Designing a minibinder against a PadR family regulator

The target is a PadR family transcriptional regulator from Actinomycetes, possibly a single domain of the full protein.

Target sequence: MEGGETRGLLSPILLLLIWNRPGHGYDLIDRLADLGVAAVEPGHVYRLLRGLERDQFLVSSWITSRAGPPRRKYEITASGLSDLKASMIRLRHLGRVLDTCVALWEEPRPPDAGPSRSRVVSWQGDSG

The binder is a helical miniprotein of 85 residues.

Starting sequence: VSVDEFYRALALEIQRLEEAGDEEDEFIMAFAMDVLGAVIEEDPDAPDEEILERLYRRLRKHMSPEEYQRFERAMRRALRRLAAQ

Co-folded model of the target and the binder:
Amino acid sequence: MEGGETRGLLSPILLLLIWNRPGHGYDLIDRLADLGVAAVEPGHVYRLLRGLERDQFLVSSWITSRAGPPRRKYEITASGLSDLKASMIRLRHLGRVLDTCVALWEEPRPPDAGPSRSRVVSWQGDSG
Amino acid sequence: VSVDEFYRALALEIQRLEEAGDEEDEFIMAFAMDVLGAVIEEDPDAPDEEILERLYRRLRKHMSPEEYQRFERAMRRALRRLAAQ
């Protein structure tokens, strides 16, 4: 599942990744790609992270560096974990629906299900 | 441009964008700051030119062309402002 379809799932996926291992925003973008959620814009990911923190599903802290700028590290909260659990139930259900759809596509079509053999009628909205 | 100048310009621009409520550019610049931090941590002793080269390579890898253009414009503004101080 890639592109537009995974866009609506980015928030629960980000929570899942952070629950699995707390991390920085840049690292999460690489980890999304490893899950097959590629071609996400970094600006969108950072917007989602700030939203999740604003909703108190995440907390962050600044990690100091000896040689570079401080980096923000995200960790999941108890309410974030509760939201993640609910999201995983919904994702499991979505997975079953998608499997069913693919299975239907792979089944032999019923008789009389072929493309229409009637002439195509234009529906431009008038008789003109 | 040195890494220190790049960092200072980037930090000031993030603050300015936050105060202006320009969230789209703010988040793009925040990503660039995190990448800068990651590149420095990988090899703190690398020359500034190499650090910046690795940074730009990763920005181009991850940013869409539109995001990269926005980053370049914001960064150019920030560097000009820093130089004028």

The target's site centres on a helical surface bearing Tyr26, Ile29, Pro42 and Tyr46, with Asp30, Glu41, Arg47 and Arg50 around it. Alongside lies a loop from Ser65 to Pro70, flanked by strands carrying Trp62 and Arg71. The binder lays its second helix across this surface, with Phe31 against the hydrophobic centre and Asp34 paired with the target's Arg71.

Every structure and outcome here is a computational prediction, and none has been measured. Each step is made on the best design so far, the incumbent, and is compared with it.

1. Met33Tyr replaces a binder helix 2 methionine that rests on the target's Pro69. Predicted binding goes up, and the variant becomes the incumbent. The tyrosine stays against Pro69 and adds a hydrogen bond to the target backbone at Pro70. Aromatic rings stack well on proline, so the gain probably comes from a side chain that can both cover this loop and bond to it.

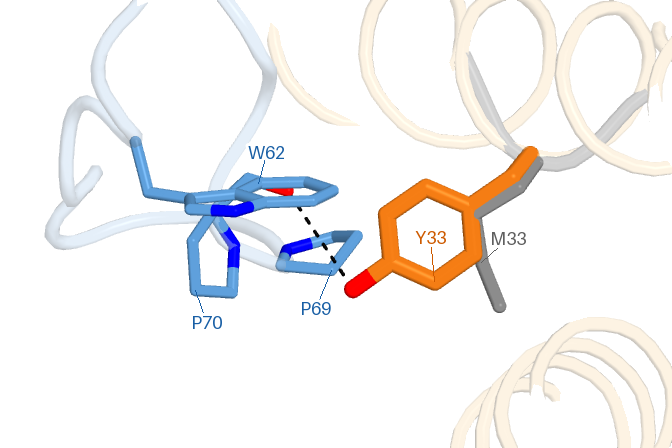
Met33Tyr beside the target's Trp62, Pro69 and Pro70, with the old side chain in gray, the new one in orange and target residues in blue. Here and below, any dashes link polar atoms that lie close in one sampled model; a bond that most other predictions lack is treated as absent in the text.

2. Glu23Lys changes a binder helix 2 glutamate that just grazes the target's Arg50. This likely makes a much looser binder, and the incumbent stays. The lysine finds no lasting contact. Even a lightly engaged acid may be useful beside an arginine-rich patch, and this swap turns that attraction into repulsion.

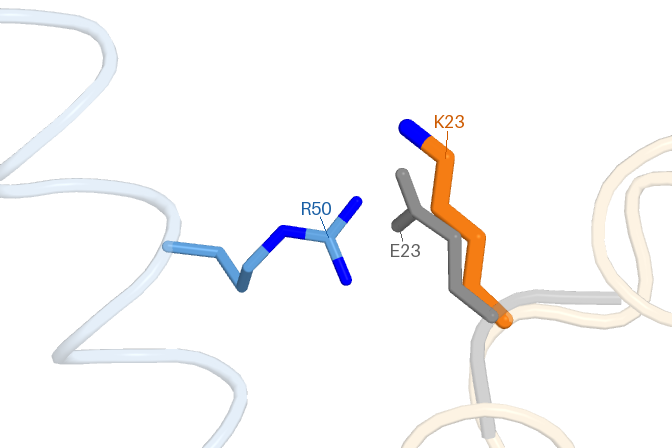
Glu23Lys near the target's Arg50.

3. Phe27Asp/Gly37Ala/Val39Pro/His62Arg alters four binder positions. Phe27 lies against the target's Gly43, Tyr46, Arg47 and Arg50, Gly37 skims its Pro69 and Arg71, Val39 has no regular partner, and His62 in helix 3 rests on its Tyr26 and Ile29. The set is expected to weaken the complex greatly and is dropped. No reliable binding mode emerges, so there are no new contacts to read. A proline within the main binding helix is the natural suspect, since it breaks backbone hydrogen bonding, but its effect is not isolated.

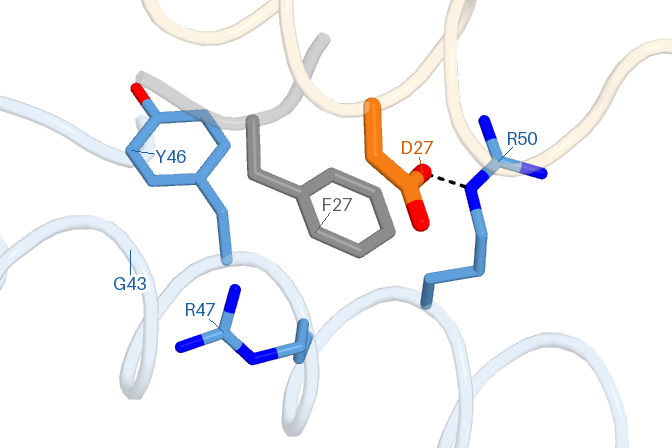
Phe27Asp with the target's Gly43, Tyr46, Arg47 and Arg50.

4. Glu24Ile replaces a binder helix 2 glutamate in marginal contact with the target's Arg47. Introducing it sharply decreases predicted affinity, so the glutamate stays. The isoleucine engages nothing consistently. Farther off, the binder's Ile40 leaves the target's Gly68, and its Ser64 loses a hydrogen bond to the target's Glu41. The acid may help seat the helix against the basic patch.

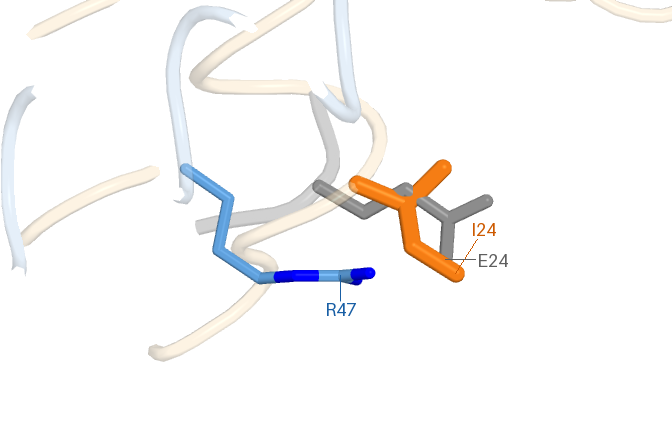
Glu24Ile near the target's Arg47.

5. Ala38Ile changes a binder helix 2 alanine that sits against the target's Tyr26. The modelled interface is far worse than the incumbent's, and the swap is set aside. The isoleucine still touches Tyr26, but the binder's Asp34 loses its packing on that residue and its hydrogen bonds to the target backbone at Gly25 and Tyr26. The branched side chain probably props the helix away where alanine lets it come close.

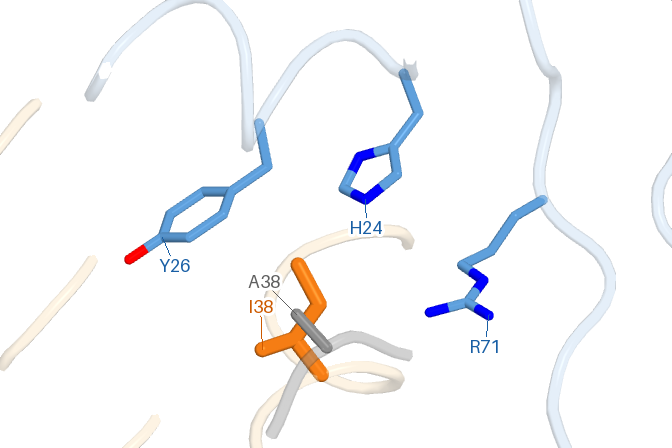
Ala38Ile with the target's His24, Tyr26 and Arg71.

6. Glu23Gly returns to the binder glutamate at the edge of the target's Arg50. This variant is one to drop, with weaker predicted binding, though the loss is less severe than with lysine. Glycine makes no steady contact, and a new salt bridge from the binder's Glu24 to the target's Arg47 does not make up for it. Removing the charge plausibly costs less than reversing it, and glycine may also loosen the helix.

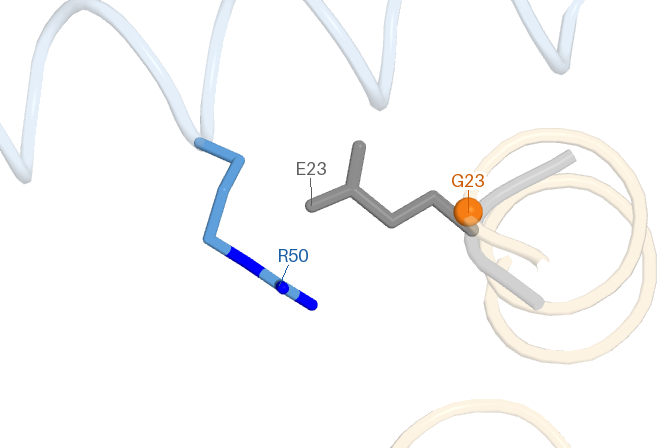
Glu23Gly near the target's Arg50.

7. Glu24Asp shortens the binder acid that brushes the target's Arg47. Predicted binding falls steeply, and the incumbent stands. The aspartate forms a salt bridge with the target's Arg50, but in a shifted pose. The binder's Val1 and Phe6 now meet the target's Ile29, while its Glu26 loses Arg50 and its Tyr7 loses Pro69. With isoleucine also faring badly, this position seems to need glutamate's reach as well as its charge.

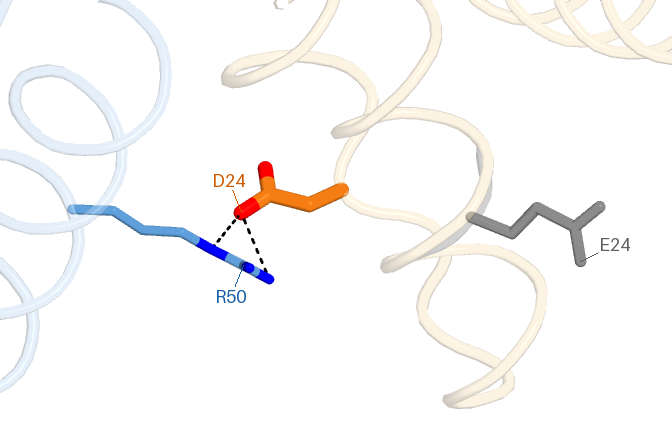
Glu24Asp with the target's Arg50, the old binder laid onto the new pose.

8. Glu23Asp/Phe27Tyr/Met63Leu/Glu67Lys touches both ends of the helical site. The binder's Glu23 grazes the target's Arg50, and its Phe27 covers Gly43, Tyr46, Arg47 and Arg50. Its loop residue Met63 brushes the target's Pro42, and its Glu67 in helix 4 bonds to the Gly43 backbone while lying close to the target's like-charged Glu41. Together the swaps likely make a far looser binder and are discarded. The pose moves, the new tyrosine loses Gly43, and the other three new residues have no stable partners. Lysine might seem a good match for the target's Glu41, but no pair forms. The blame cannot be assigned to one swap.

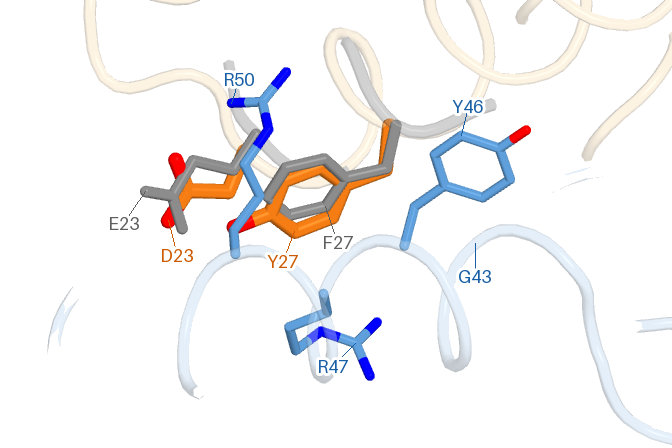
Phe27Tyr and Glu23Asp with the target's Gly43, Tyr46, Arg47 and Arg50.

9. Ile40Val/Glu41Arg/Pro44Val/Glu67Phe mainly concerns the end of binder helix 2. The binder's Ile40 and Pro44 rest on the target's Ala67, with Ile40 also on Gly68, and the binder's Glu41 bonds to the target's Ser65 and Arg71. Its Glu67 contacts the target's Glu41 and Gly43. The combination is expected to weaken the complex considerably and is not kept. Both valines barely reach the loop, and the phenylalanine lies on the target's Glu41 without the Gly43 bond. The new arginine bonds to the target backbone at Ala67 and Pro69 but sits beside Arg71, and the binder's Asp34 loses its hold on Gly25 and Tyr26. Poorer packing and charge repulsion may both contribute.

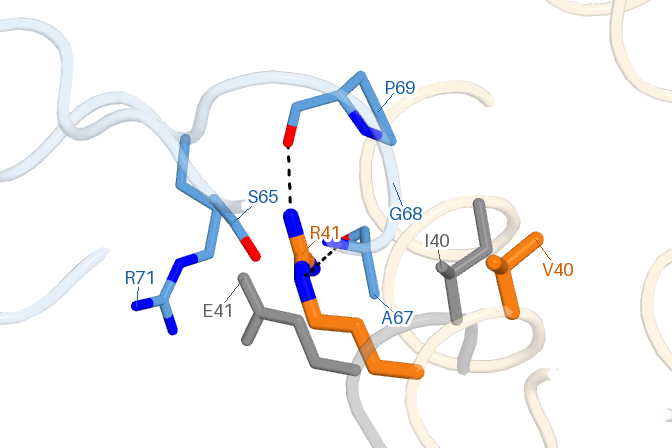
Glu41Arg and Ile40Val with the target's Ser65, Ala67, Gly68, Pro69 and Arg71.

10. Tyr7Arg/Phe27Asp/Tyr33Phe/His62Arg replaces four binder rings. Tyr7 in helix 1 and Tyr33 rest on the target's Pro69, with Tyr33 also bonded to Pro70. The binder's Phe27 covers the patch around the target's Tyr46, and its His62 meets Tyr26 and Ile29. Introducing the set leaves predicted affinity about unchanged, so the incumbent remains. The binder gains salt bridges from Asp27 to the target's Arg50 and from Arg62 to its Asp30. Arg7 keeps Pro69, and Phe33 packs on the target's Trp62 and Pro69 without the backbone bond. The new charge pairs may offset lost packing and hydrogen bonds, including two from the binder's Asp34. Phe27Asp and His62Arg are tolerated here, which strengthens the suspicion of proline in step 3.

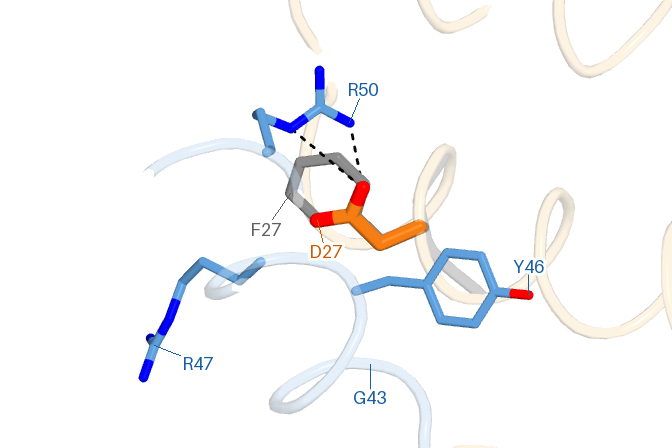
Phe27Asp with the target's Gly43, Tyr46, Arg47 and Arg50.

11. Ala38Gln puts a polar side chain at the binder position that abuts the target's Tyr26. The computed interface is much poorer than the incumbent's, and alanine is retained. Glutamine keeps the Tyr26 contact and even bonds to the target's Arg71, while the binder's Ser64 loses its bond to the target's Glu41. Two chemically different replacements have now fared badly, which points to size as the problem.

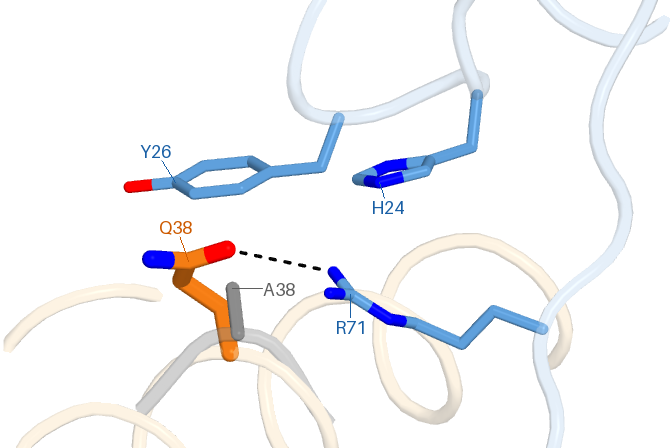
Ala38Gln with the target's His24, Tyr26 and Arg71.

12. Glu26Asp shortens the binder helix 2 acid that forms a salt bridge with the target's Arg50. The variant is predicted to bind far worse and is dropped. Aspartate makes the same salt bridge, so the contacts do not explain the loss. Its shorter reach or lower helix propensity could be responsible.

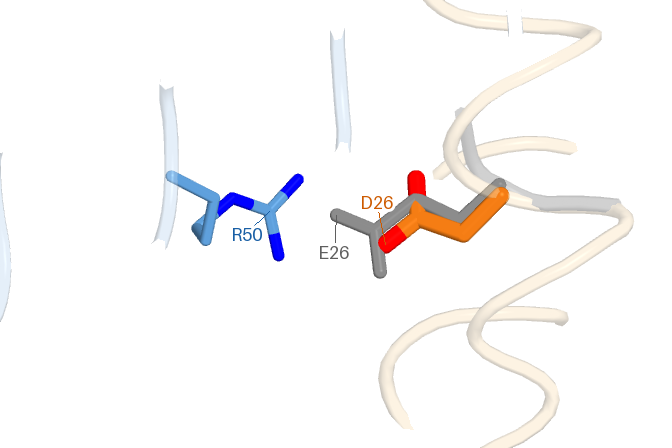
Glu26Asp with the target's Arg50.

13. Glu41Gln neutralizes the binder glutamate that hydrogen-bonds to the target's Ser65 and pairs with its Arg71. Predicted binding rises, and this becomes the incumbent, carrying Met33Tyr with it. Glutamine hydrogen-bonds to both partners. The binder's Arg58 gains a bond to the target's Tyr26, while its Asp34 gives up bonds to Gly25 and Tyr46. The salt bridge appears dispensable, perhaps because an amide can both donate and accept hydrogen bonds and is cheaper to bury than a charge.

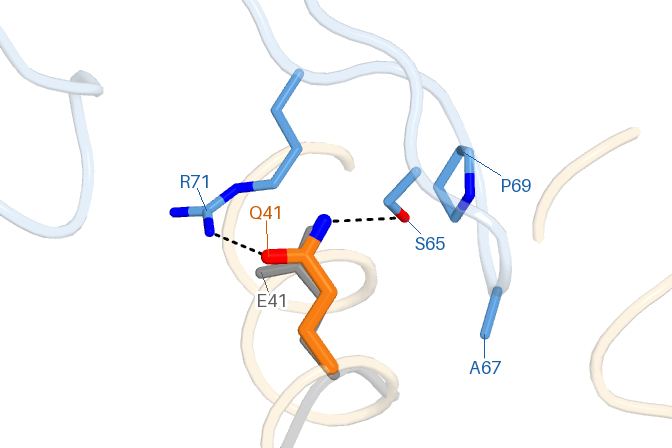
Glu41Gln with the target's Ser65, Ala67, Pro69 and Arg71.

14. Ala38Ile is tried on the new incumbent, where the binder's alanine still lies against the target's Tyr26. It likely makes a much looser binder again and is rejected. Isoleucine holds Tyr26, and the binder's Asp34 turns to the target's Tyr46 but loses its salt bridge with Arg71. Links from the binder's Glu23 to Arg50 and from its Arg58 to Tyr26 also go. The lost contacts differ from those in step 5, but crowding would explain both results.

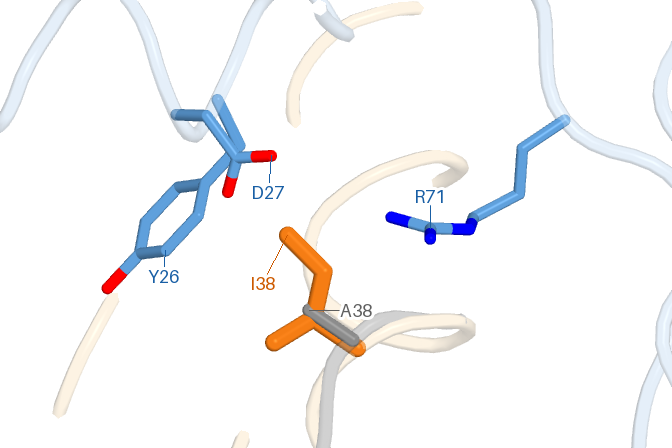
Ala38Ile with the target's Tyr26, Asp27 and Arg71.

15. Glu24Lys/Tyr33Arg/Ala38Glu/His62Glu changes the charge at four binder positions. Glu24 skims the target's Arg47, Tyr33 lies on its Trp62 and Pro69, and Ala38 meets its Tyr26. The binder's His62 rests on Tyr26 and Ile29 and bonds to Asp30. The set is expected to weaken the complex severely, and the incumbent is kept. The prediction settles on no trustworthy pose. In the previous arrangement, lysine would face the target's Arg47, one glutamate would face its Asp30, and the other would crowd Tyr26. Any of these could matter.

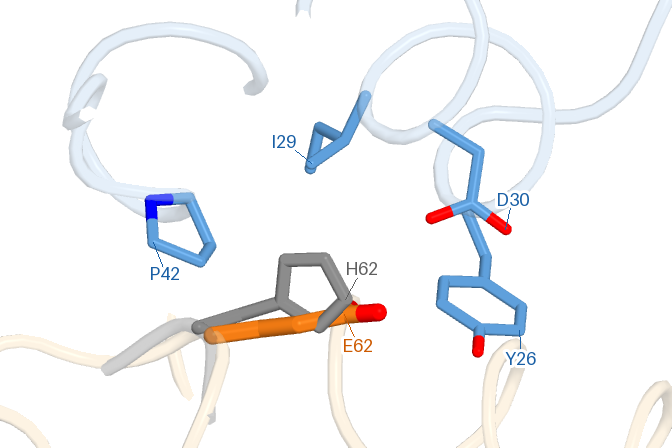
His62Glu with the target's Tyr26, Ile29, Asp30 and Pro42, the variant laid onto the earlier design's pose.

16. Phe27Asn/Gly37Ala/Arg58Val/His62Tyr spans binder helices 2 and 3. Phe27 covers the target's Gly43, Tyr46, Arg47 and Arg50, and Gly37 barely meets its Pro69 and Arg71. The binder's Arg58 bonds to the target's Tyr26, and its His62 contacts Tyr26, Ile29 and Asp30. Introducing these swaps increases predicted affinity, and all four pass into a new incumbent. Asn27 keeps Gly43 and Tyr46 and hydrogen-bonds to Arg50, Ala37 fills the space against Pro69 and Arg71, and Val58 packs on Tyr26. The binder's Tyr62 lies over Ile29 and Pro42 and bonds to Asp30. Snugger packing and well-placed polar groups probably outweigh the loss of the salt bridge from the binder's Glu23 to Arg50, though no single swap can take the credit.

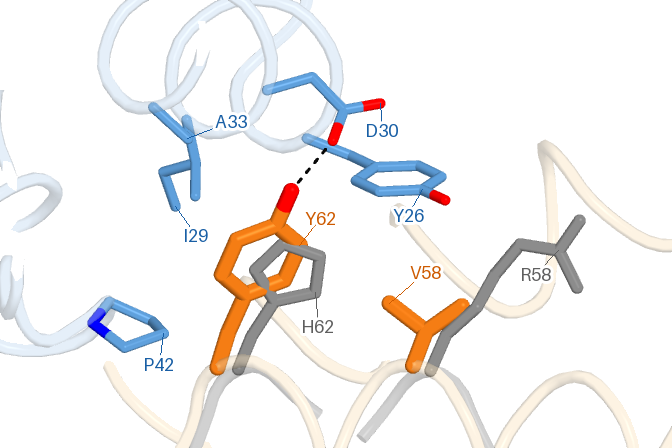
His62Tyr and Arg58Val with the target's Tyr26, Ile29, Asp30, Ala33 and Pro42.

17. Gln41Ser trims the binder glutamine, which now packs on the target's Ser65 and Arg71 and bonds to its backbone at Pro69. The predicted interface is about equal to the incumbent's, so glutamine stays. Serine hydrogen-bonds to Ser65, while the binder's Tyr33 and Ile40 lose their contacts with Pro69 and Gly68, respectively. A neutral polar group seems to be enough here, even a short one.

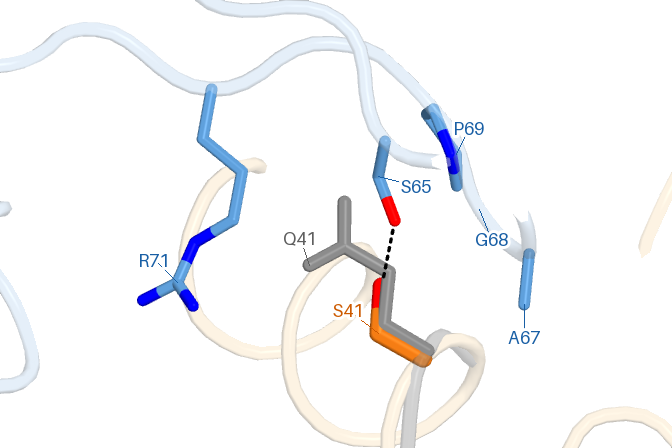
Gln41Ser with the target's Ser65, Ala67, Gly68, Pro69 and Arg71.

The best design overall comes from step 16 and carries Phe27Asn/Met33Tyr/Gly37Ala/Glu41Gln/Arg58Val/His62Tyr. It is predicted to bind far better than the start, with a confidently modelled interface.

Final sequence: VSVDEFYRALALEIQRLEEAGDEEDENIMAFAYDVLAAVIQEDPDAPDEEILERLYRVLRKYMSPEEYQRFERAMRRALRRLAAQ

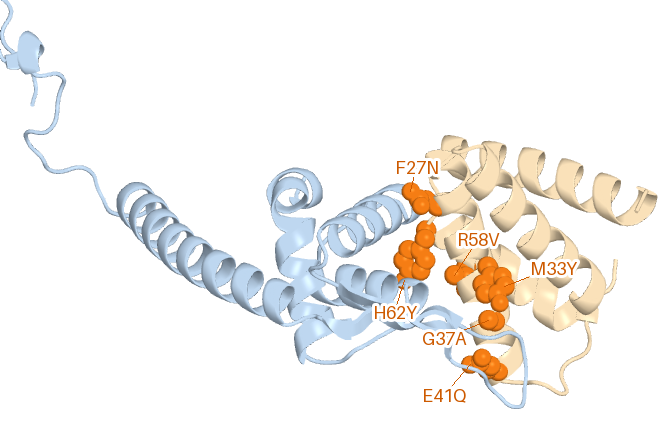
The final complex, with the target in pale blue, the binder in pale orange and the side chains that differ from the start as orange spheres.

The predictions favor a binder whose helix lies close against the target's Tyr26 and Tyr46. Binder Ala30, Phe31, Asp34 and Val35 form that centre, though none was varied, and position 38 does best as alanine. Along the target's Pro69 loop, the preferred design has tyrosine at binder position 33 and a neutral polar residue at 41, supported by Tyr7, Ala37, Ile40 and Pro44.

Toward the target's Arg47, Arg50 and Arg54, the models favor full-length glutamates at binder positions 23, 24 and 26, even where contact looks slight. Asn27, Ala37, Val58 and Tyr62 are favored as a group, with the tyrosine matching the mixed surface of the target's Ile29, Asp30 and Pro42. The predictions argue against bulk at binder position 38, shortened acids or positive charges facing the arginines, and probably proline within the binding helix.